# Shaping a nanobody interface against yeast YMR310C

The starting design was a nanobody (VHH) of 122 residues, and its target was YMR310C, a putative methyltransferase from Saccharomyces cerevisiae. At the outset the nanobody had no settled position on the target, so none of its contacts could be trusted. All structures here were computed, and each outcome is a prediction of how binding would change, not a measurement.

Target sequence: MSSTRKFKKVEKPLSQTRHYSLCIPTTLVSDCRNLSQITHKVYQVAKFASLFNVSEVVILEDNSQVDATKKKISTAKLILALLQYFVTPPYLRNTVFNEKFRPYLTAASKLPRLSTLPFTRYQKQDHGRYREGLTIKMQKPTLARKKIGKVFKQTKYINIGKSKALALQSQLVPINARVTIDTITRKIVSPQEAYGDFTGLDSQYGYYTRIASSFTDLFMKGPLKEGYTQSVYVPLTTRDTSIPELSSLPTAETNPHILLVFSTWDTLARAFKLDQDQFVDCQGPQEFFDAQLPCPVSNSDVADAIPMTLTTLSTVF

Starting nanobody: DVQLVESGGGLVQPGGSLRLSCAASGFTFSNYAVGWFRQAPGKEREFIGAISGSGKSIYYADSVKGRFTISRDNSKNTLYLQMNSLRPEDTAVYYCAAQRFKSLRPSGYDYWGQGTLVTVSS

In silico complex, binder last:
């Protein structure tokens, strides 16, 4: 369903650059009246996250919102599925997404492909050596007596969107994982080796996605073993906080991982309060941020704030 | 010139208790958040918890919450880990670490100790 069937947590990112994670709240879609509007808002997030080579998008649950769309999945799960959809190769979409999600993905299938993703372009030059795939189960061969139906938890077979699965040369890998494949050597390779411009955290091309159901999940359960190098608050409303204004970022050579939290203070305060017993003698959510940025426009929409913020970081810092 | 030195490791029976110390030198200890990590043989390093520079804010990983207590004495430049109700799966090398940002995050640690071995077995 999601690409969260695991490889282990990453000790370090696979490429050396500034890595950004975006935290977006579920209130991102609070003003949306239907699935088409929700889909378009999430598409804007996916578009700019992909354009700026963002490593991760984290969805912070805020259960204060009333869901007017009458859907059977949570808002966080819908946003997650949509974010994953936009970075899933078209030829894997029917395999990756459960049939139950198809009604929620209809508007997404009508939106333009994200041209910055090498595997979403449908051009002959993209049929080259490297291809994205999904590891699929294989059955244990029988020996003296037939034993039918046993499935290994590891596999050498990769669904690459063709009539036959690709067999890895000499590797066994966990099933149900996104991978980048060198189709000539039949080996898993890093997305950096395959495509060059990769800033992701995982063995698949595109941003990693997850839901943070609490303040602890946001800061402590990220994909990197060492966590985030810096956390930066990006306010959506003007508010006086004790967080210092951002003056500098670590250099790309230190391979930093910077968390950008796009939120109102009220959303953060609610999330912190739910987890407050995890944080003995903590004064508030401000203690988890190293810096903040000025609010770009009072009452900014998250989808607009993302490209404004990322442009500022790439041109000013 | 910056040093973190763990001590207090050893062999202990299941259900027992042990207190680890981490002596810090070469920096202004109270300006740093400090934490404990552990690494069992053949396993990845695990974040146990951290305490803010002032000592007012403390985080514990779920695996040790309720059994372990982190504290610090800024006048002695020392970080402590009190481990109670020890289990065989707590067997590991325990490391202390310090970070300058005074946060409780598991990342951004600048300085590390060399570790002290804790063995929990009958």
């Amino acid at each position: 369903m999601s690409s969260t069937r695991k490889f282990k947590k990453v000790e370090k990112p696979l490429s050396q650059t500034r890595h950004y994670s975006l935290c977006i709240p579920t209130t991102l879609v609070s003003d949306c009246r239907n699935l088409s509007q929700i889909t378009h808002k999430v598409y804007q997030v996916a578009k700019f996250a992909s354009l700026f080579n963002v490593s991760e998008v984290v969805i912070l649950e805020d259960n204060s919102q009333v869901d007017a769309t009458k859907k059977k999945i949570s808002t966080a799960k819908l946003i997650l599925a949509l974010l994953q959809y936009f970075v899933t190769p078209p030829y894997l979409r029917n395999t990756v997404f459960n049939e139950k999600f198809r009604p929620y993905l209809t508007a997404a299938s009508k939106l333009p492909r994200l041209s910055t993703l090498p595997f979403t372009r449908y051009q002959k030059q993209d049929h080259g050596r490297y291809r994205e795939g999904l590891t699929i189960k294989m059955q244990k061969p029988t020996l003296a007596r037939k034993k039918i139906g046993k499935v290994f938890k590891q596999t050498k077979y990769i669904n690459i969107g063709k009539s036959k699965a690709l067999a890895l040369q000499s590797q066994l890998v966990p099933i149900n994982a996104r991978v980048t494949i060198d189709t000539i050597t039949r080996k898993i390779v890093s997305p950096q080796e395959a495509y060059g411009d990769f800033t992701g955290l995982d063995s698949q091309y595109g941003y990693y996605t997850r839901i943070a159901s609490s303040f602890t999940d946001l800061f402590m359960k990220g994909p990197l073993k060492e966590g985030y190098t810096q956390s930066v608050y990006v306010p959506l409303t003007t508010r006086d906080t004790s967080i210092p204004e951002l003056s500098s970022l670590p250099t790309a050579e230190t391979n930093p991982h910077i968390l950008l939290v796009f939120s109102t203070w009220d959303t953060l305060a609610r999330a912190f309060k739910l987890d407050q017993d995890q944080f003995v003698d903590c004064q508030g959510p401000q203690e988890f941020f190293d810096a903040q940025l000025p609010c770009p426009v009072s009452n900014s929409d998250v989808a607009d704030a993302i490209p404004m913020t990322l442009t500022t970081l790439s041109t000013v810092f | 010139d910056v040093q973190l030195v763990e001590s207090g490791g050893g062999l202990v029976q299941p259900g027992g208790s042990l207190r680890l110390s981490c002596a810090a030198s070469g920096f202004t200890f109270s300006n740093y958040a400090v934490g404990w990590f552990r690494q069992a043989p053949g396993k990845e390093r695990e974040f146990i918890g951290a305490i803010s520079g002032s000592g007012k804010s403390i985080y514990y990983a779920d695996s040790v919450k309720g059994r372990f207590t982190i504290s610090r004495d800024n006048s002695k430049n020392t970080l402590y880990l009190q481990m109670n109700s020890l289990r065989p799966e707590d067997t590991a090398v325990y490391y202390c670490a310090a970070q300058r940002f005074k946060s409780l995050r598991p990342s951004g640690y600048d300085y590390w100790g060399q570790g002290t071995l804790v063995t929990v077995s009958s």

Residues are numbered sequentially along each chain, not by an antibody scheme. Each mutant was made from the baseline, meaning the best design so far, and compared with it.

## In and around the CDR3 loop

R105K+G108A left predicted binding as poor as before. Both mutations lay in the binder's CDR3, where lysine preserved the positive charge of Arg105 and alanine added a methyl group to flexible Gly108. Neither design could be placed reliably on the target, and the starting sequence remained the baseline.

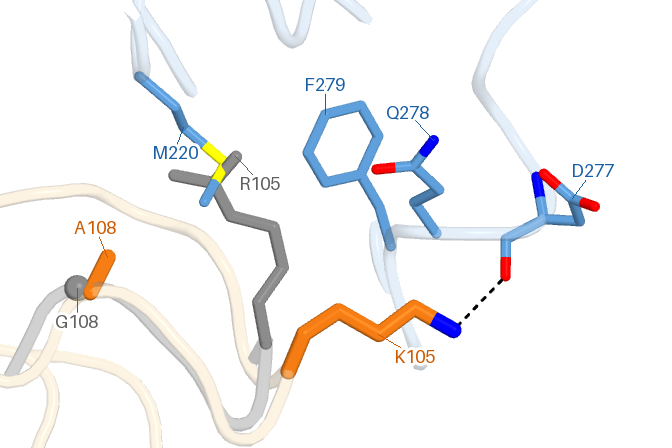
R105K+G108A near target Met220, Asp277, Gln278 and Phe279, with the old binder overlaid on the new pose, old side chains gray, new ones orange and target residues blue. Dashes in these pictures mark polar contacts in a single prediction; only those that persist from model to model count as bonds in the text.

P106N was predicted to bind better and became the baseline. Asparagine frees the backbone from proline's ring and offers an amide for hydrogen bonding. The binder's position was still uncertain, however, so no contact could account for the gain.

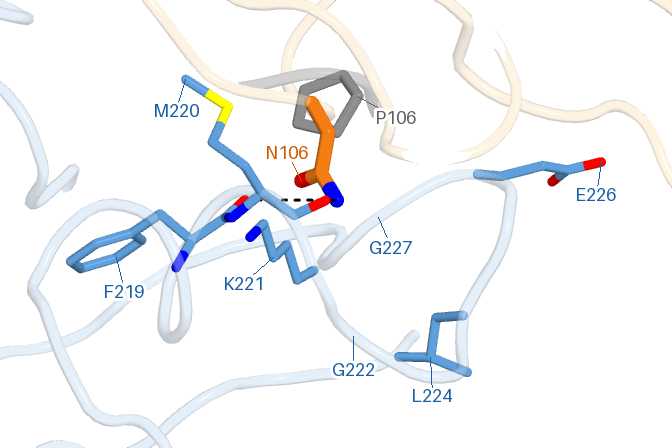
P106N with target Phe219, Met220, Glu226 and Gly227.

With R105K+N106P, predicted affinity decreased. This mutant restored the proline and amounted to the starting sequence with Lys105 alone. It too lacked a dependable pose that might have explained the result, and the baseline kept Asn106.

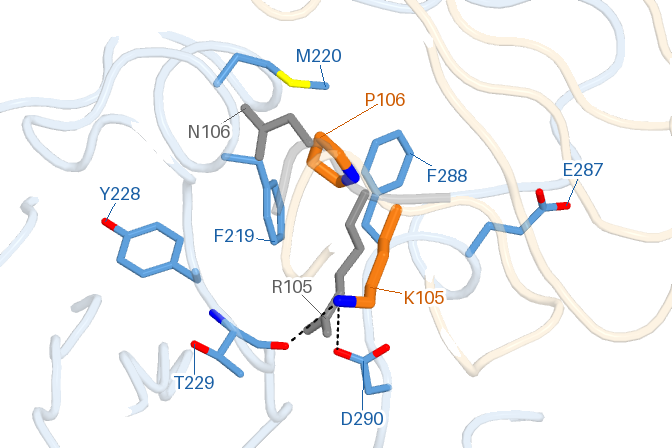
R105K+N106P near target Phe219, Met220, Phe288 and Asp290, with the old binder overlaid on the new pose.

S52H+R105Y+S107Y was predicted to diminish binding. It introduced a histidine into CDR2 and two tyrosines into CDR3 while removing arginine's charge. Aromatic rings can bury a broad surface when they meet a matching site, but no reliable arrangement emerged here, and the mutations were dropped.

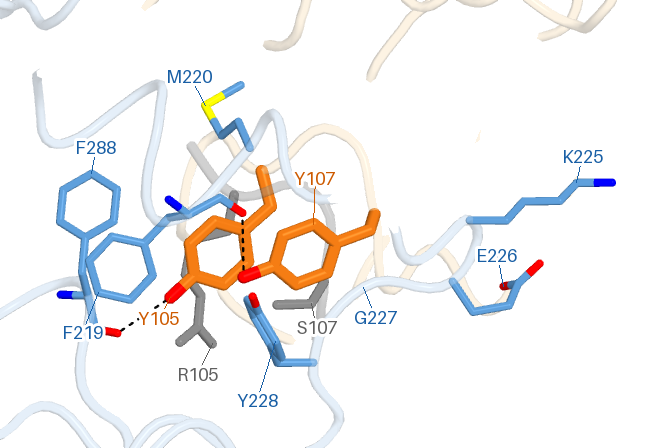
R105Y+S107Y with target Phe219, Met220, Tyr228 and Phe288.

F27R+K102G+R105K+N106P was predicted to bind far better, and all four mutations entered the baseline. The nanobody now took up a defined pose. Its Lys105 lay against target Phe219 and Gln230 and formed a salt bridge with Asp290, while its Pro106 rested on target Phe219 and Met220. Lysine suits such a mixed surface because its hydrocarbon stem can cover a ring while its charged tip reaches an acid.

Yet R105K+N106P alone had been predicted to be harmful, so the difference lay with F27R in CDR1 and K102G in CDR3, singly or together. Neither new residue touched the target consistently. They may have acted indirectly, perhaps with glycine allowing CDR3 a different shape, but the contacts did not settle this.

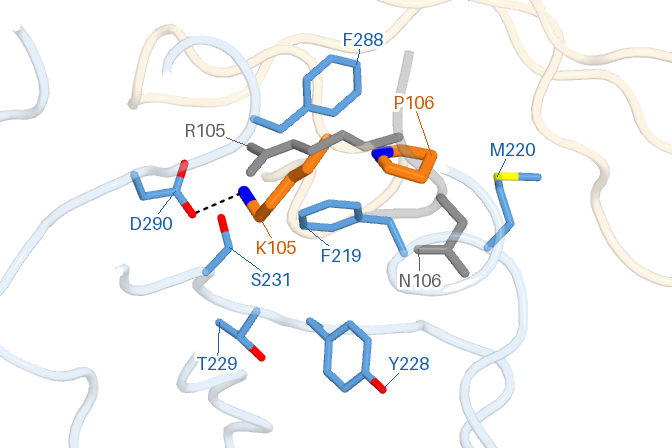
R105K+N106P among target Phe219, Met220, Tyr228, Phe288 and Asp290.

Predicted affinity was far lower for F101R+S107M. In the baseline, binder Phe101 leaned on target Asp290, and binder Ser107 fitted against target Gly227 and Tyr228, hydrogen bonding to the latter's backbone. The mutant lost its defined pose and was discarded. Methionine has no hydroxyl to make that bond, and arginine replaced a flat ring with a flexible, charged chain. Either could have been responsible, even though an arginine beside an aspartate looks attractive on paper.

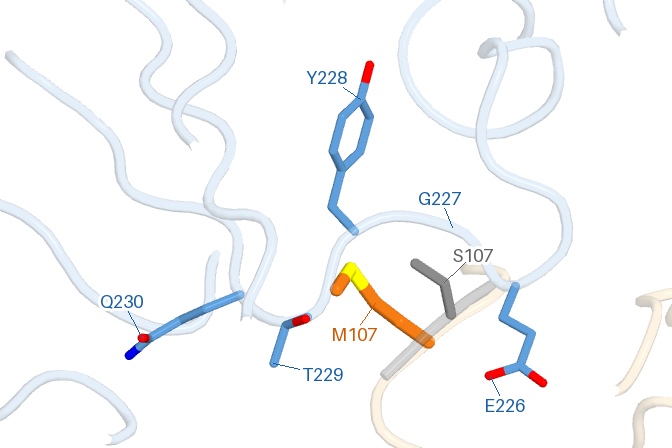
S107M beside the target stretch from Glu226 to Gln230.

L104I+S107T was predicted to be very harmful and was not kept. Binder Leu104 had nestled against target Glu287 and Phe288, with a main-chain hydrogen bond to Glu287, while Ser107 held the backbone of target Tyr228. After the mutations, the binder could no longer be placed with confidence. Isoleucine and threonine both branch right beside the backbone, which can restrict a loop's shape, but this mutant alone could not show which mattered.

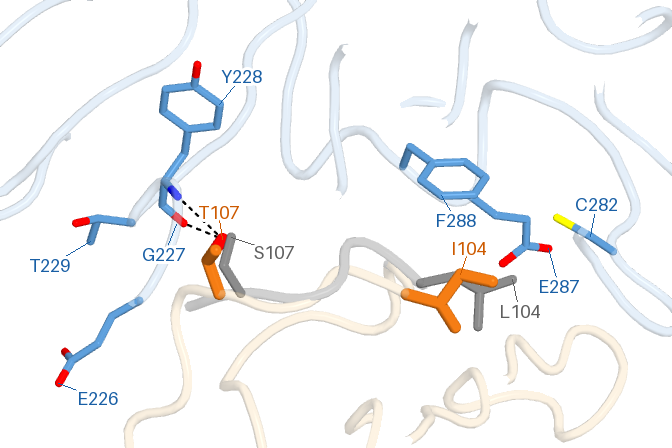
L104I+S107T with target Gly227, Tyr228, Glu287 and Phe288.

## CDR2, the framework and the flanks of CDR3

S57Y sharply decreased predicted affinity. Ser57, in the binder's CDR2, had touched target Cys282 and hydrogen bonded to both Glu287 and the backbone of Asp281. With tyrosine there, no trustworthy pose remained. Tyrosine also has a hydroxyl, but carries it much farther out on a bulky ring, and it probably could not fit where serine bonded at short range. Ser57 stayed.

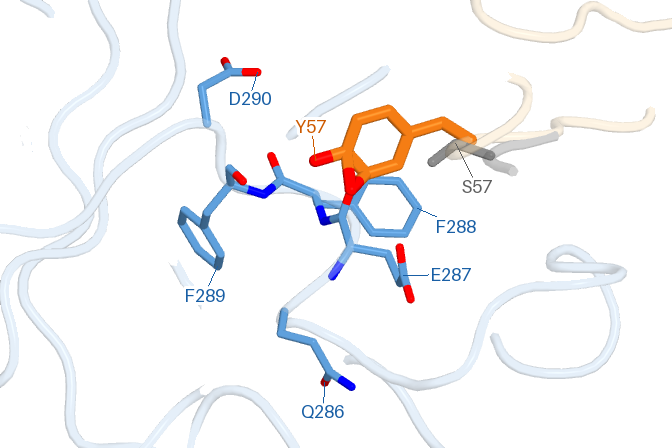
S57Y near target Gln286 through Asp290, with the old binder overlaid on the new pose.

The K56R+F101W mutant was predicted to bind far worse and was set aside. Binder Lys56 had only grazed target Val280 and Asp281, whereas Arg56 lay against Gln283. Binder Trp101 kept the contact with target Asp290, reached Gln230 and hydrogen bonded to the backbone of Thr229.

Other contacts shifted as well. Binder Lys65 and the backbone of Ser103 gained hydrogen bonds to target Gln278 and Asp290, respectively, and binder Tyr59 traded target Phe288 for Met220. Meanwhile, binder Ser57 lost its bonds to Asp281 and Glu287. The larger side chains may have displaced the nanobody enough to cost more at Ser57 than they gained elsewhere.

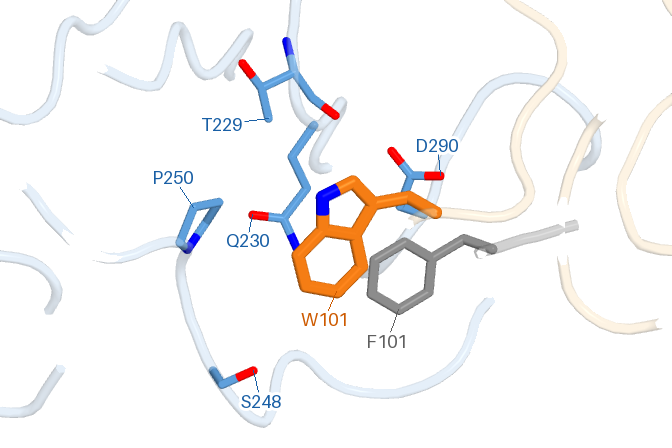
F101W with target Thr229, Gln230 and Asp290.

A50S+D62V was predicted to boost binding, and the pair was carried forward. Position 50 in CDR2 made no lasting target contact as either residue. In the framework, Asp62 had hydrogen bonded to target Gln278, and Val62 rested against that residue instead, while binder Lys65 gained contact with target Asp277. Removing a negative charge near Asp277 may have helped, although a contribution from Ser50 could not be excluded.

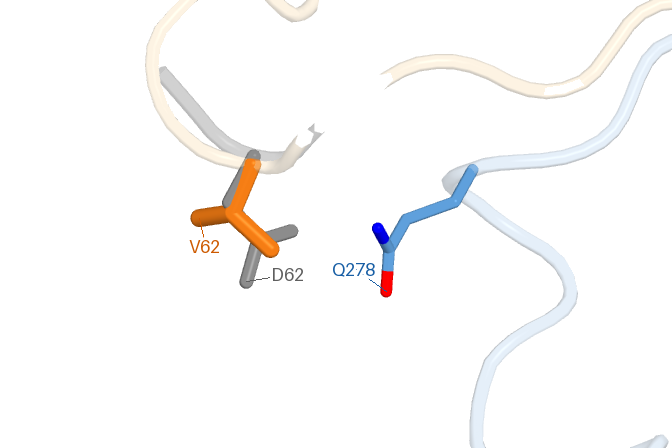
D62V beside target Gln278.

S107T on its own was predicted to be harmless but no real improvement, so the baseline kept serine. Threonine preserved the fit against target Gly227 and Tyr228 and the hydrogen bond to the Tyr228 backbone. Binder Arg45 gained a salt bridge with target Glu226, and binder Ser103 settled against Asp290, without evident benefit. This cast suspicion on L104I in the earlier pair, though the baseline had changed in between.

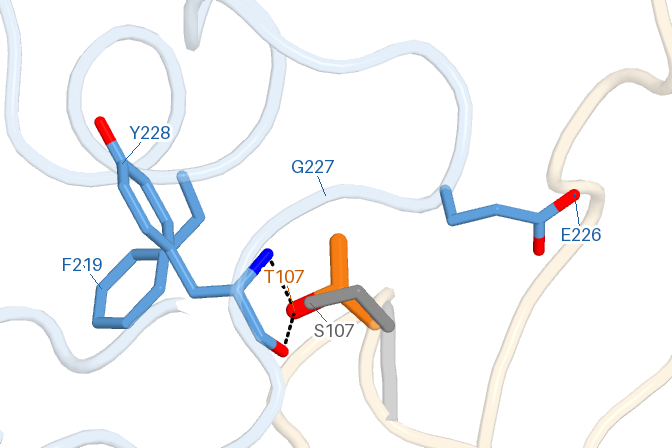
S107T with target Phe219, Glu226, Gly227 and Tyr228.

## Around binder positions 59 and 101

For K56R+Y59I, predicted affinity was lower, and the baseline stood. Tyr59 in CDR2 had spanned target Thr216, Gln278, Phe279 and Phe288. Isoleucine retained the phenylalanines and reached Cys282 but gave up Thr216 and Gln278, while Arg56 found no stable partner.

Elsewhere, binder Arg45 paired with target Glu226, binder Tyr60 gained a main-chain bond to Val280, and binder Phe47 moved from Met220 to Phe279. Binder Glu44 lost target Lys225, and binder Ser57 lost its bond to Asp281. A ring probably filled this site better than a short, branched chain, but K56R may have shared the blame.

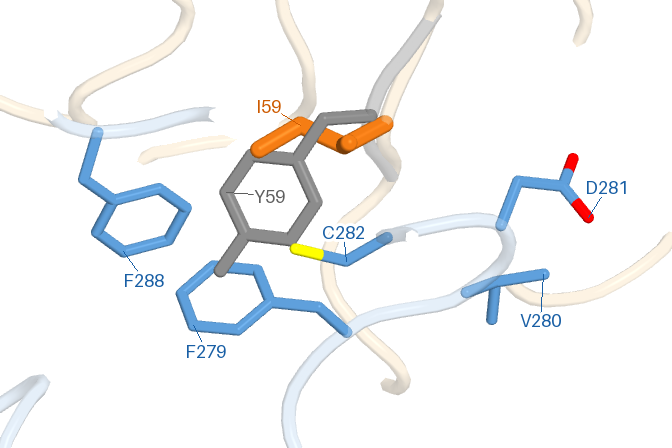
Y59I near target Phe279, Val280, Cys282 and Phe288, with the old binder overlaid on the new pose.

Y59F was predicted to be slightly helpful and joined the baseline. Phenylalanine kept tyrosine's contacts with target Thr216, Gln278, Phe279 and Phe288, and added Met220. The tyrosine hydroxyl had shown no hydrogen bond to the target, so removing it plausibly let the ring sit more comfortably in this largely nonpolar patch.

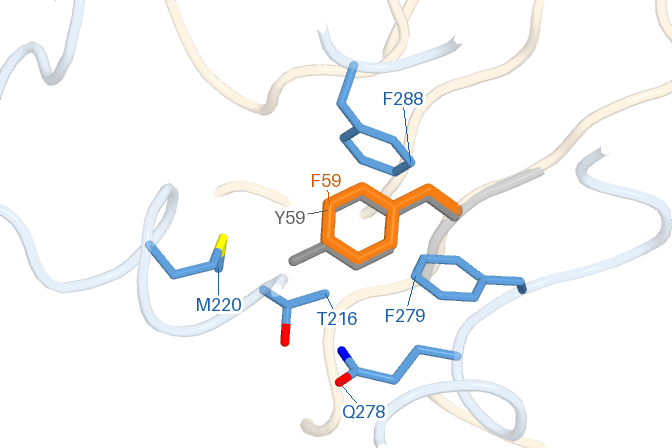
Y59F among target Thr216, Met220, Gln278, Phe279 and Phe288.

F59W+S103H was predicted to bind worse and was not adopted. Trp59 touched the same target residues as Phe59 and added a hydrogen bond to Gln278. In CDR3, Ser103 had contacted target Phe288 and hydrogen bonded to Asp290, whereas His103 lay against Phe289 and Asp290 and bonded to the Phe289 backbone. However, binder Ile58 and Lys65 lost their packing with target Val280 and Asp277, and the backbone of binder Tyr60 lost a bond to Gln278. Extra bulk at either position may have pried those neighbours away.

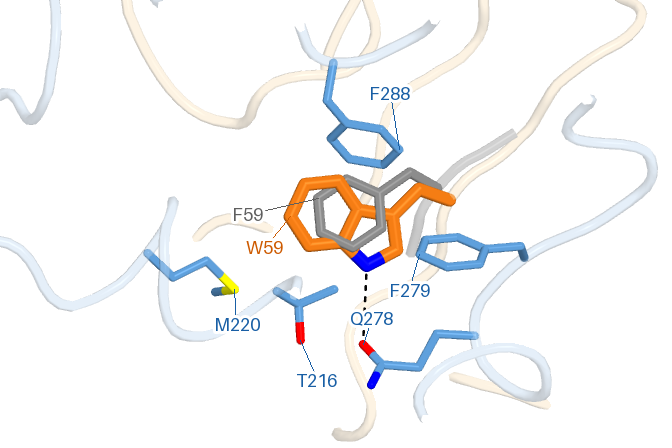
F59W among target Thr216, Met220, Gln278, Phe279 and Phe288.

F101H left predicted affinity about the same, and Phe101 was retained. In this baseline the phenylalanine lay against target Gln230 and Asp290. Histidine stayed against Asp290 and hydrogen bonded to Gln230, apparently an even exchange between rings of similar size.

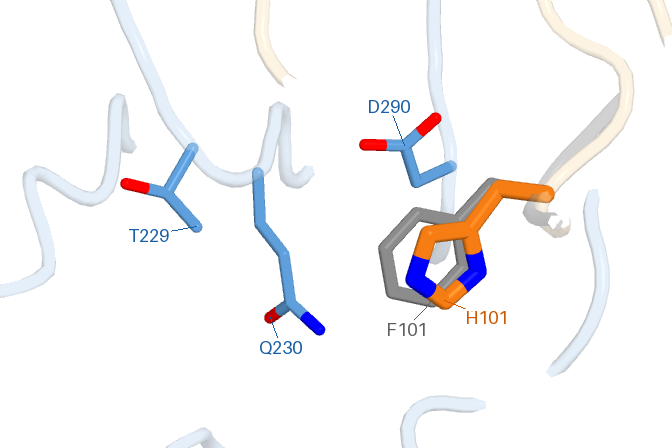
F101H with target Thr229, Gln230 and Asp290.

## The whole interface

The best design carried F27R+A50S+Y59F+D62V+K102G+R105K, with position 106 back at its original proline. It had a confidently modelled interface and was predicted to bind far better than the starting nanobody.

Final nanobody: DVQLVESGGGLVQPGGSLRLSCAASGRTFSNYAVGWFRQAPGKEREFIGSISGSGKSIFYAVSVKGRFTISRDNSKNTLYLQMNSLRPEDTAVYYCAAQRFGSLKPSGYDYWGQGTLVTVSS

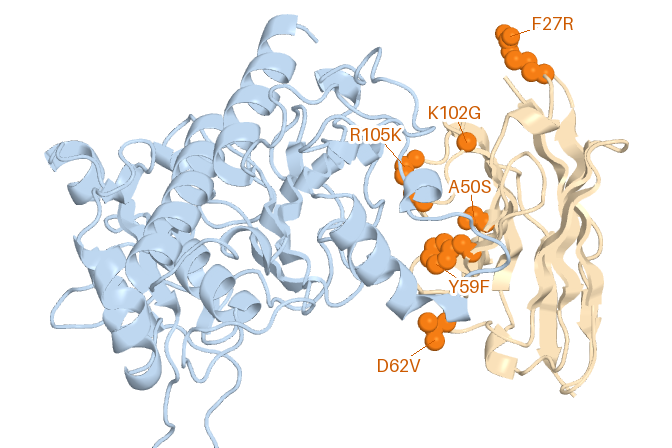
The final complex, with the target pale blue, the binder pale orange and side chains that differ from the start as orange spheres.

## What this target wants from a binder

The predictions favored nonpolar cover for target Phe219, Met220, Phe279 and Phe288, supplied by binder Phe47, Phe59, Leu104 and Pro106. At position 59, a plain phenyl ring did best. Around this core they favored binder Lys105 paired with target Asp290, and small hydroxyl side chains: serine at 57 and 103, and serine or threonine at 107. Position 101 accepted phenylalanine or histidine.

Main-chain hydrogen bonds tied binder Ile58, Tyr60 and Gly108 to target Val280, Gln278 and Tyr228, and binder Lys65 formed a salt bridge with target Asp277. The predictions also favored F27R+K102G and A50S+D62V, each as a pair, although only Val62 among them touched the target steadily.

They disfavored tyrosine at 57 and, less certainly because these mutations came in combination, isoleucine at 59 or 104, tryptophan at 59 or 101, arginine at 56 or 101, histidine at 103 and methionine at 107. Above all, they favored preserving the close fit along CDR2 and CDR3 over gaining new contacts with larger side chains.